The target, a bacterial SRPBCC family protein: MFAIGFKKKLEASYSIGEKVYKGRVNQHQALIKKEPEEVCRILVDPEQIKRWCPVEQISVEIVTPGEFRVGTRSHFRLNFRIQPEWDSEVIHLERNRQIISEFLNGIFEGGIEIWDLKRVEFGTEVTHTLVYQIKRMIYRIGWFLLGGEKKHNELTELALLRLKSLLEGTSS

The starting binder, a nanobody (VHH): QVQLVESGGGLVRTGGSLRLSCAASGSNFRISSMKWYRQAPGLQREWIATIYSSRVKMYASSVEGRFTGSRENEETVYLYLNNLEPEDTAVYYCEVYDADSGRTYWGQGTQVTVSS

A model of the two together, with the target as the first chain:
Amino acid sequence: MFAIGFKKKLEASYSIGEKVYKGRVNQHQALIKKEPEEVCRILVDPEQIKRWCPVEQISVEIVTPGEFRVGTRSHFRLNFRIQPEWDSEVIHLERNRQIISEFLNGIFEGGIEIWDLKRVEFGTEVTHTLVYQIKRMIYRIGWFLLGGEKKHNELTELALLRLKSLLEGTSS
Amino acid sequence: QVQLVESGGGLVRTGGSLRLSCAASGSNFRISSMKWYRQAPGLQREWIATIYSSRVKMYASSVEGRFTGSRENEETVYLYLNNLEPEDTAVYYCEVYDADSGRTYWGQGTQVTVSS
Repeated sequence: MFAIGFKKKLEASYSIGEKVYKGRVNQHQALIKKEPEEVCRILVDPEQIKRWCPVEQISVEIVTPGEFRVGTRSHFRLNFRIQPEWDSEVIHLERNRQIISEFLNGIFEGGIEIWDLKRVEFGTEVTHTLVYQIKRMIYRIGWFLLGGEKKHNELTELALLRLKSLLEGTSS
Repeated sequence: QVQLVESGGGLVRTGGSLRLSCAASGSNFRISSMKWYRQAPGLQREWIATIYSSRVKMYASSVEGRFTGSRENEETVYLYLNNLEPEDTAVYYCEVYDADSGRTYWGQGTQVTVSS
């Protein structure tokens, strides 16, 4: 049984060092029956992203060469009729526990993406969190008219399902 | 076994301040995060803060700017409550996650009462 987690719309504030990130919170969880070290290894591996990211709908590439670290950048592109692109940069890394990236541009500019890996009795509880405000009017209009939140939820849920299947060795 | 004890609650007037603490004790565990919740009479328990580390902290919008979490050490987390209002009256609970065991523990709670 797949455990694709609860989503709740909240407003929250993250304090990371001296910076504060505020906004709406979009959150998804999955239970993966593998250790956090195994999950993290797959999350940060540029060669593995295509195996769990739903590339037919969103392309994700880790573009900074070398070891995954604070400052590592990734490039994103949606593969819809309009193909928006954006970049992120890792701003906090606690290996095997927490990865936080800031969106440098695009629809969620100034927001953050958080991967939390929590060891639990039967594996790892993986939580993906988006903290965002859509500041640019054209992006707000597109988000509203095109059902952006629903599409984001669908992509995130699919990515988590594929990540679970990849790590647990099951066909999705 | 891990034991959690919240303390620092009490009666305070509107505008006052309190410091809550959550202390964990027991053998062979390492705390990776602590969360604070509160429950007012007749209401559901409400998440208010998560303290991941000295560097990374998360707050519900209802308490942002007024409540500040800090981590004293591997076993103790504080929650500073400032500018308290009667609506902050509740039992405050800490929840601790132990990364070594993968288990979550709850304290018994500490009462905060804010008078007009």

Residues are numbered sequentially along each chain, not by an antibody scheme. All structures and effects here are computed rather than measured, with each predicted complex judged at its interface.

The site lies mostly on the target's strands. In the starting model, binder residues R55, K57, Y59 and S61 form backbone hydrogen bonds along the target stretch from E11 to G17. Binder V56 rests against target I16, H92 and I100, M58 covers target A12 and Y14, and E64 makes a salt bridge with target K22. CDR1 and CDR3 face a basic patch formed by target R97, K118 and R119. Each variant is compared with the parent, the best design so far.

## Variant 1: S32Y

S32Y, in CDR1, is predicted to be harmless, with no clear gain. The serine's backbone hydrogen bond to target R97 survives, while the tyrosine adds packing against target R97, L117 and K118 and a hydrogen bond to D116. Binder R71 also comes near target R97, and repulsion between them may offset the new contacts. The starting design remains the parent.

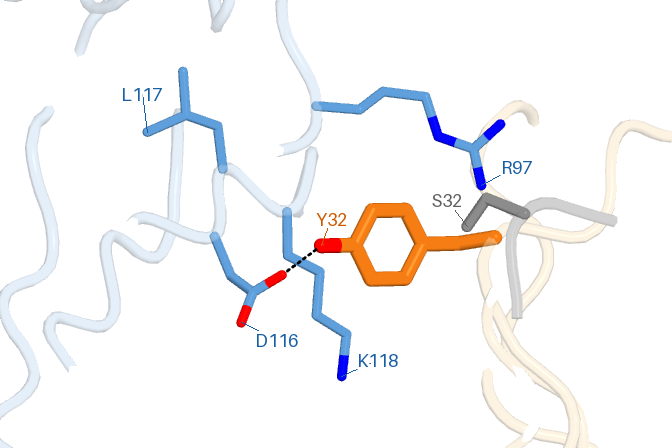
S32Y beside target R97, D116, L117 and K118, with the old side chain gray, the new one orange and target residues blue. In every panel, a dashed line is a polar contact in that particular model; a bond that most other predictions lack is treated as absent in the text.

## Variant 2: S32A, Y52I, G102K

Together, S32A, Y52I and G102K give a large predicted loss. In the parent, S32 bonds to target R97 through its backbone, Y52 in CDR2 leans on target Q98, and G102 in CDR3 grazes target R119 to E121. The variant cannot be placed reliably on the target, so its contacts and the responsible substitution are unknown. It is dropped.

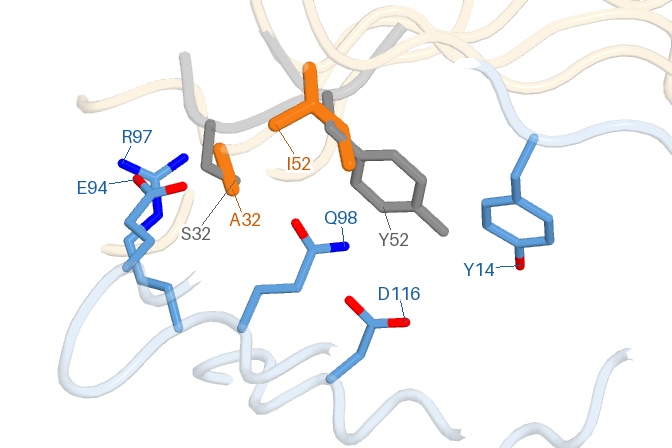
Y52I and S32A, overlaid on the parent's pose, near target Y14, R97, Q98 and D116.

## Variant 3: S33D

With S33D in CDR1, predicted affinity is much higher. The serine has no consistent contact, and the aspartate only brushes target R97. Elsewhere, binder Y52 now lies against target Y14, Y97 hydrogen-bonds to the backbone of target E121, and A99 packs against target R119. A negative charge plausibly suits the basic patch and helps neighboring loops settle. This becomes the parent.

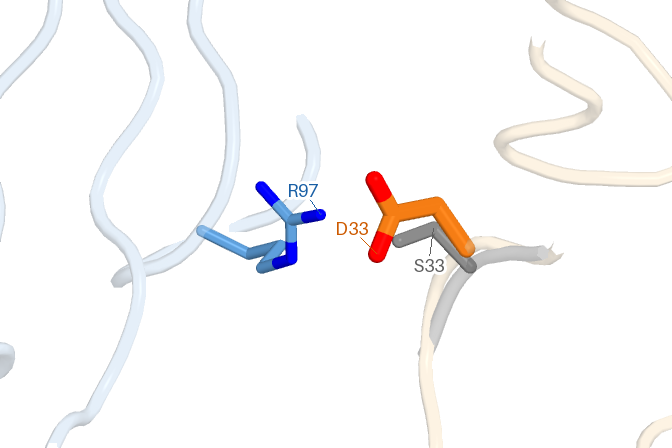
S33D next to target R97.

## Variant 4: S32Y

On the D33 parent, S32Y is predicted to be harmful. The serine touches target R97, and the tyrosine extends to K118 and R119, without bonding to D116. Binder Y97 loses its bond to target E121, and A99 leaves target R119, suggesting that the ring gains contact at CDR3's expense. S32 stays.

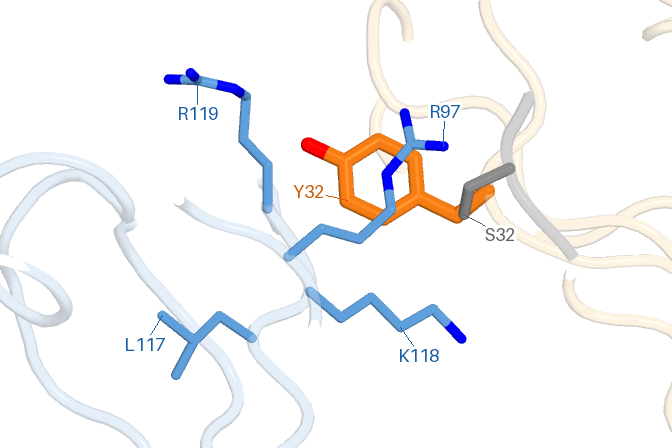
S32Y with target R97, L117, K118 and R119.

## Variant 5: D33A, Y52D, Y97L

Predicted affinity falls sharply with D33A, Y52D and Y97L. A33 loses the light contact with target R97. D52 trades packing against target Y14 for a salt bridge to R97 and a hydrogen bond to Q98, but sits near the acidic D116. L97 keeps target K118 while losing V120 and the E121 bond. Removing both aromatic rings may cost more than the polar contacts return, though the effects cannot be separated. The parent is kept.

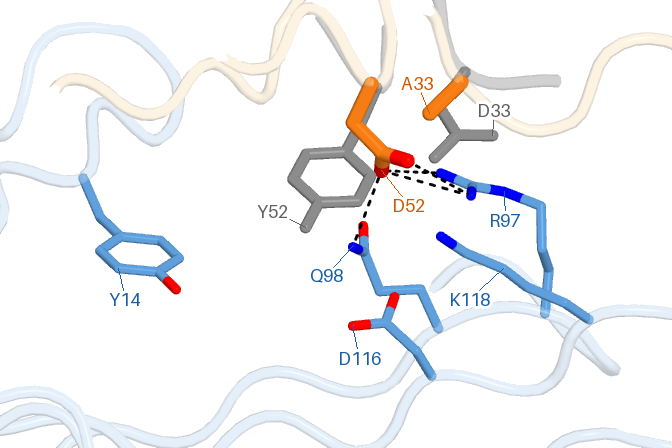
Y52D and D33A among target Y14, R97, Q98, D116 and K118.

## Variant 6: A99R

A99R, in CDR3, brings a predicted loss. The alanine fits against target R119, whereas the arginine gives up that contact and approaches target R97, probably meeting repulsion. Binder Y52 also shifts from target Y14 to Q98, and Y97 slips off target V120. A99 is retained.

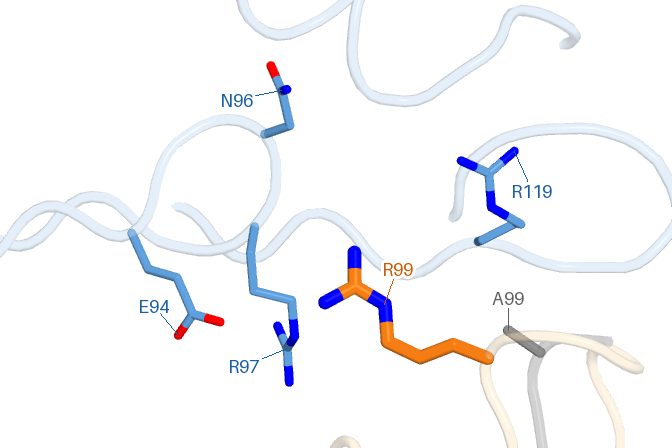
A99R near target E94, R97 and R119.

## Variant 7: V56I

The conservative CDR2 substitution V56I is predicted to be very harmful. Both side chains contact target I16, H92 and I100, but neighboring binder R55 loses its hydrogen bonds to target H92 and the I91 backbone. The pocket may already be full with valine, so that an extra methyl group displaces the loop. Valine stays.

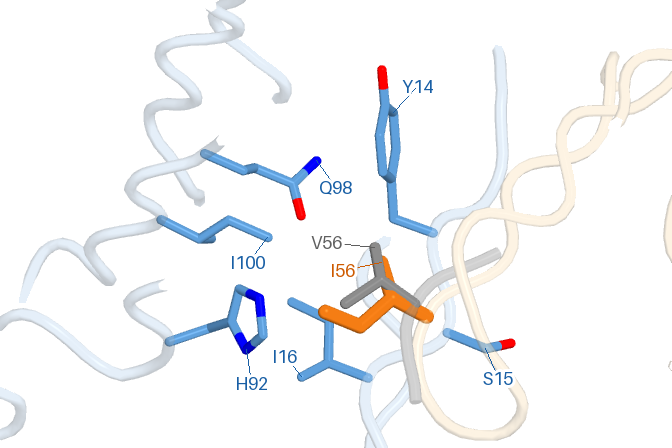
V56I against target I16, H92 and I100.

## Variant 8: D33Y, K57R, Y97W

Combining D33Y, K57R and Y97W produces a large predicted loss. Y33 leaves target R97 to pack and hydrogen-bond with K118. R57 keeps the backbone pairing with target S15 and adds a bond to the G17 backbone. W97 moves from target V120 and E121 toward R119, and binder Y52 loses target Y14. The missing negative charge may matter, but no substitution is isolated here. None is kept.

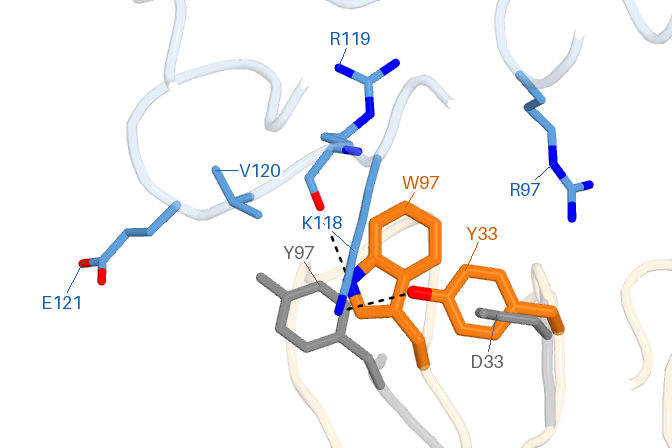
Y97W and D33Y beside target R97 and K118 to E121.

## Variant 9: R30I, D33E, Y97K

Predicted affinity is far lower with R30I, D33E and Y97K. I30 removes a positive charge near target R119 but makes no lasting contact. E33 reaches a salt bridge with target K118, while K97 only skims K118, V120 and E125. Losing the tyrosine's packing and E121 bond could outweigh the improved charge pairing, although the causes are confounded. The parent is unchanged.

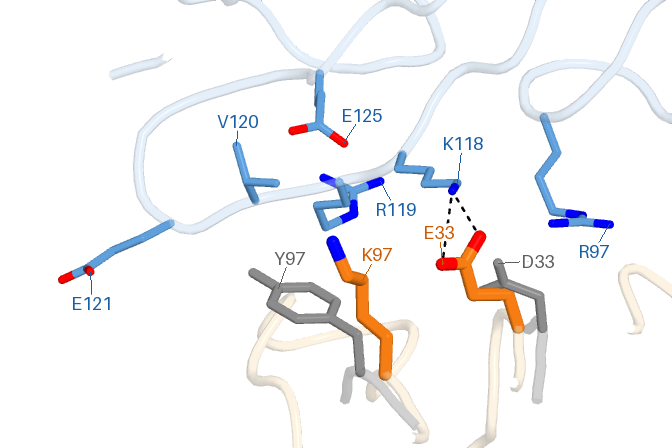
Y97K and D33E with target R97, K118, V120, E121 and E125.

## Variant 10: Y59T

Y59T, in CDR2, is predicted to be harmful. Threonine preserves the backbone hydrogen bond with target S13, yet binder R55 and Y97 lose their bonds to the backbones of target I91 and E121. The local contacts do not explain this; the ring may help support the binder's pose. Y59 stays.

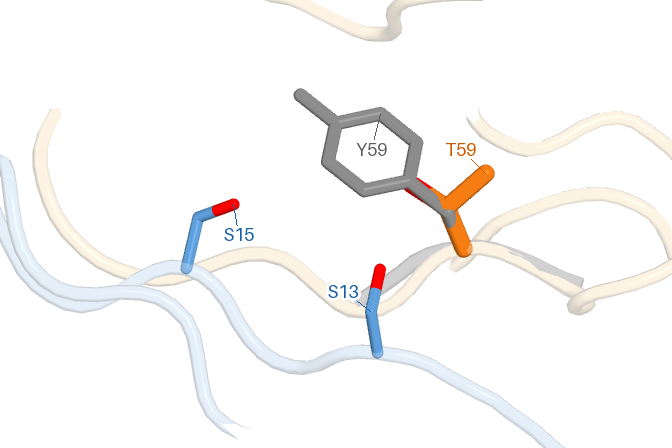
Y59T alongside target S13 and S15.

## Variant 11: S32M, D33N, Y59R

A large predicted loss follows S32M, D33N and Y59R. The parent's S32 and D33 sit by target R97, and Y59 pairs with target S13. No dependable pose emerges for the variant. It removes both the acid and the ring that earlier variants favor, but their shares are unknown, and it is discarded.

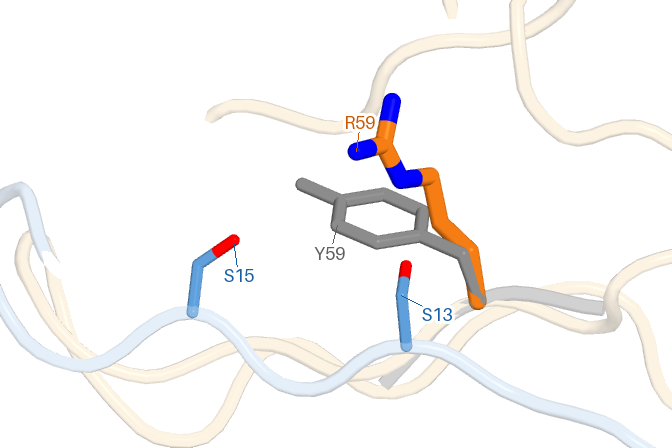
Y59R near target S13 and S15.

## Variant 12: D100S

D100S, in CDR3, gives a predicted gain. Neither side chain contacts the target consistently, so the contacts offer no explanation. An indirect effect on the loop carrying binder Y97 and A99 is possible. This variant becomes the parent.

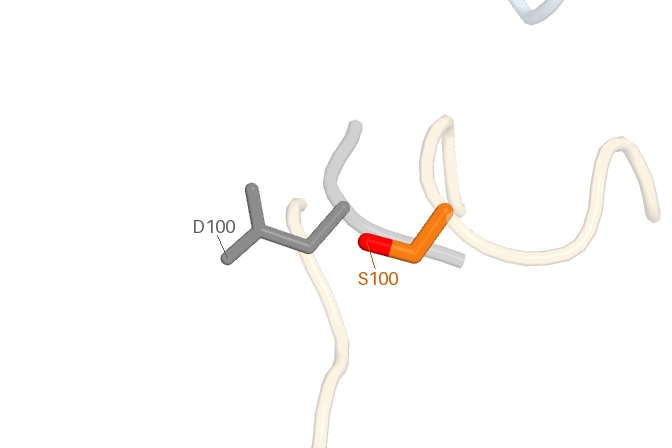
D100S, with no target residue near enough to be drawn.

## Variant 13: S32P, Y97F, A99G

S32P, Y97F and A99G are predicted to be strongly harmful together. In the parent, S32 lightly touches target R97, Y97 engages target K118, V120 and E121, and A99 meets target R119. The variant's placement is too uncertain to read. Proline and glycine could alter the loops' shapes, and phenylalanine lacks the tyrosine hydroxyl. All are dropped.

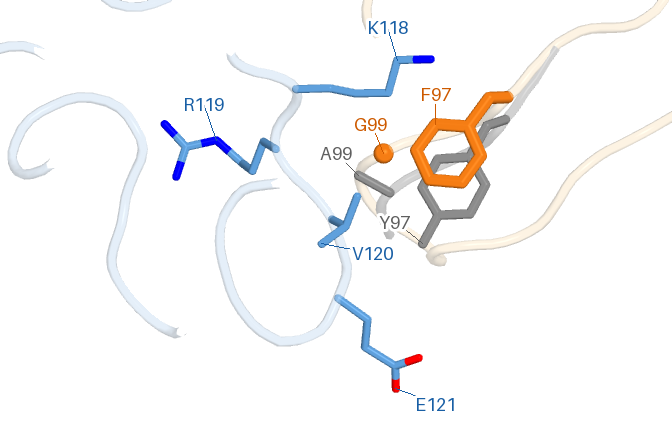
Y97F and A99G by target K118, R119, V120 and E121.

## Variant 14: R30K, D33R, Y59G

With R30K, D33R and Y59G, predicted affinity drops steeply. The parent's R30 lies against target R119, D33 borders target R97 and K118, and Y59 pairs with target S13. Again the model finds no trustworthy pose. Reversing a charge beside the basic patch and putting glycine in a paired strand are both plausible causes. The parent stands.

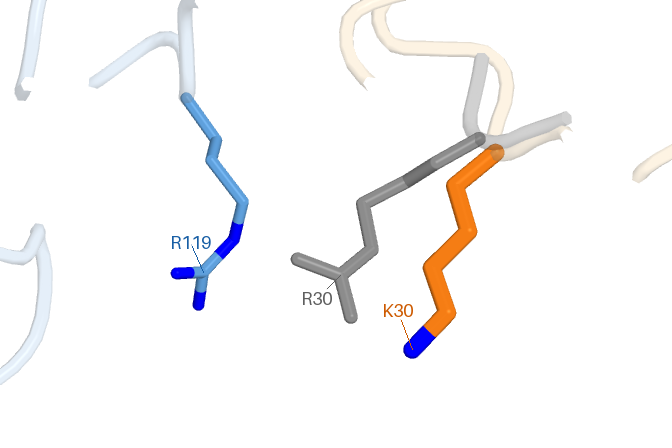
R30K, overlaid on the parent's pose, beside target R119.

## Variant 15: S32Y

On the parent carrying D33 and S100, S32Y causes a large predicted loss. The tyrosine presses against target R97, which the serine only grazes, but makes no bond to D116. Binder R30 loses its packing with target R119, Y52 with target Y14, and Y97 its bond to target E121. The ring seems poorly accommodated here, and S32 stays.

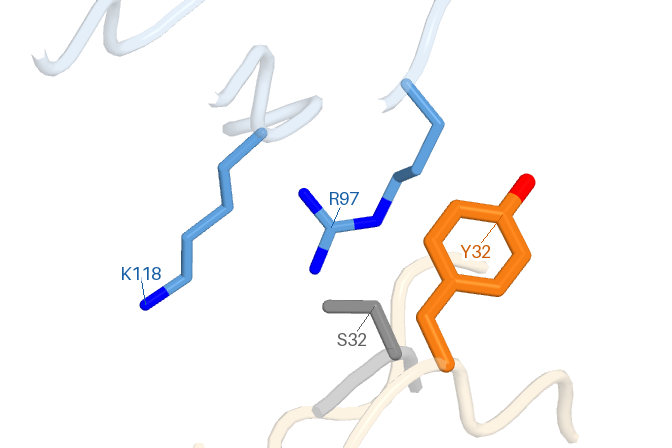
S32Y next to target R97 and K118.

## Variant 16: F29L, S32Y, S54K

Predicted affinity is higher with F29L, S32Y and S54K. Position 29 in CDR1 and position 54 in CDR2 have no regular target contact before or after. Y32 replaces the serine's light touch with packing against target R97, D116, L117 and K118, and with hydrogen bonds to R97 and D116. Since S32Y alone fares badly on this same parent, F29L, S54K or both probably help the ring seat. All three are carried forward.

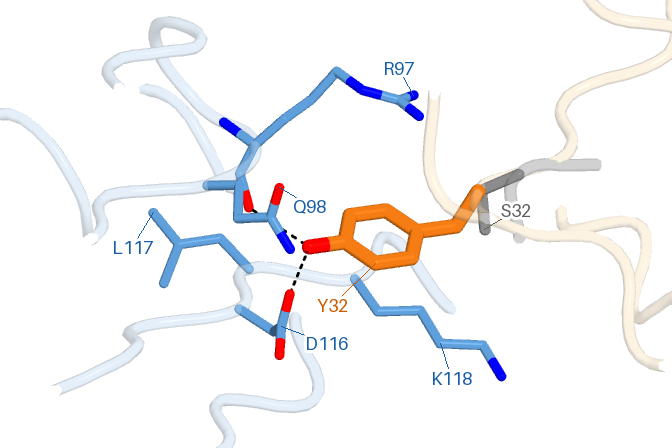
S32Y among target R97, Q98, D116, L117 and K118.

## The resulting design

The best design overall is variant 16: QVQLVESGGGLVRTGGSLRLSCAASGSNLRIYDMKWYRQAPGLQREWIATIYSKRVKMYASSVEGRFTGSRENEETVYLYLNNLEPEDTAVYYCEVYDASSGRTYWGQGTQVTVSS

It carries F29L, S32Y, S33D, S54K and D100S. Its interface is confidently modelled, and its predicted affinity is much higher than that of the starting design.

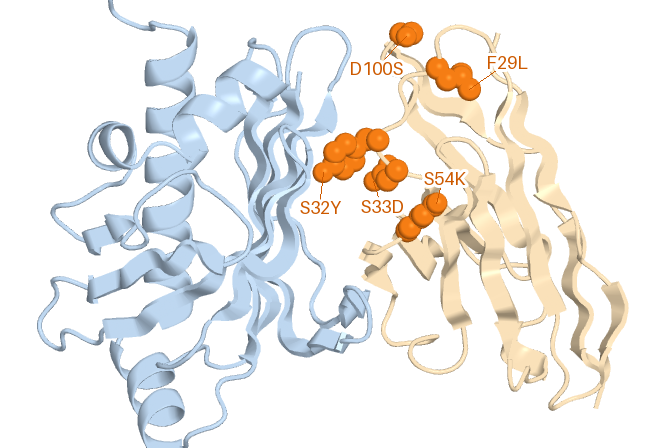
The final complex, with the target pale blue, the binder pale orange and side chains that differ from the start as orange spheres.

## What this target wants

The predictions favor a CDR2 that pairs its backbone with target S13, S15 and G17 through binder Y59, K57 and R55. Around this pairing, the best design holds M58 over target A12 and Y14, Y52 against Y14, and E64 at target K22. Valine is preferred to isoleucine at binder position 56, against target I16, H92 and I100, and tyrosine to threonine at 59.

At the basic patch, the predictions favor aspartate at binder position 33, a small side chain such as alanine at 99, and serine over aspartate at 100. Y97 spans target K118 to E121, and every replacement loses, though always alongside other substitutions. Tyrosine at 32 is conditional: it is part of a predicted gain only with L29 and K54, where it reaches target D116.

The models argue against extra bulk at 56, arginine at 99, and added contacts that displace binder R55, Y52 or Y97 from their partners.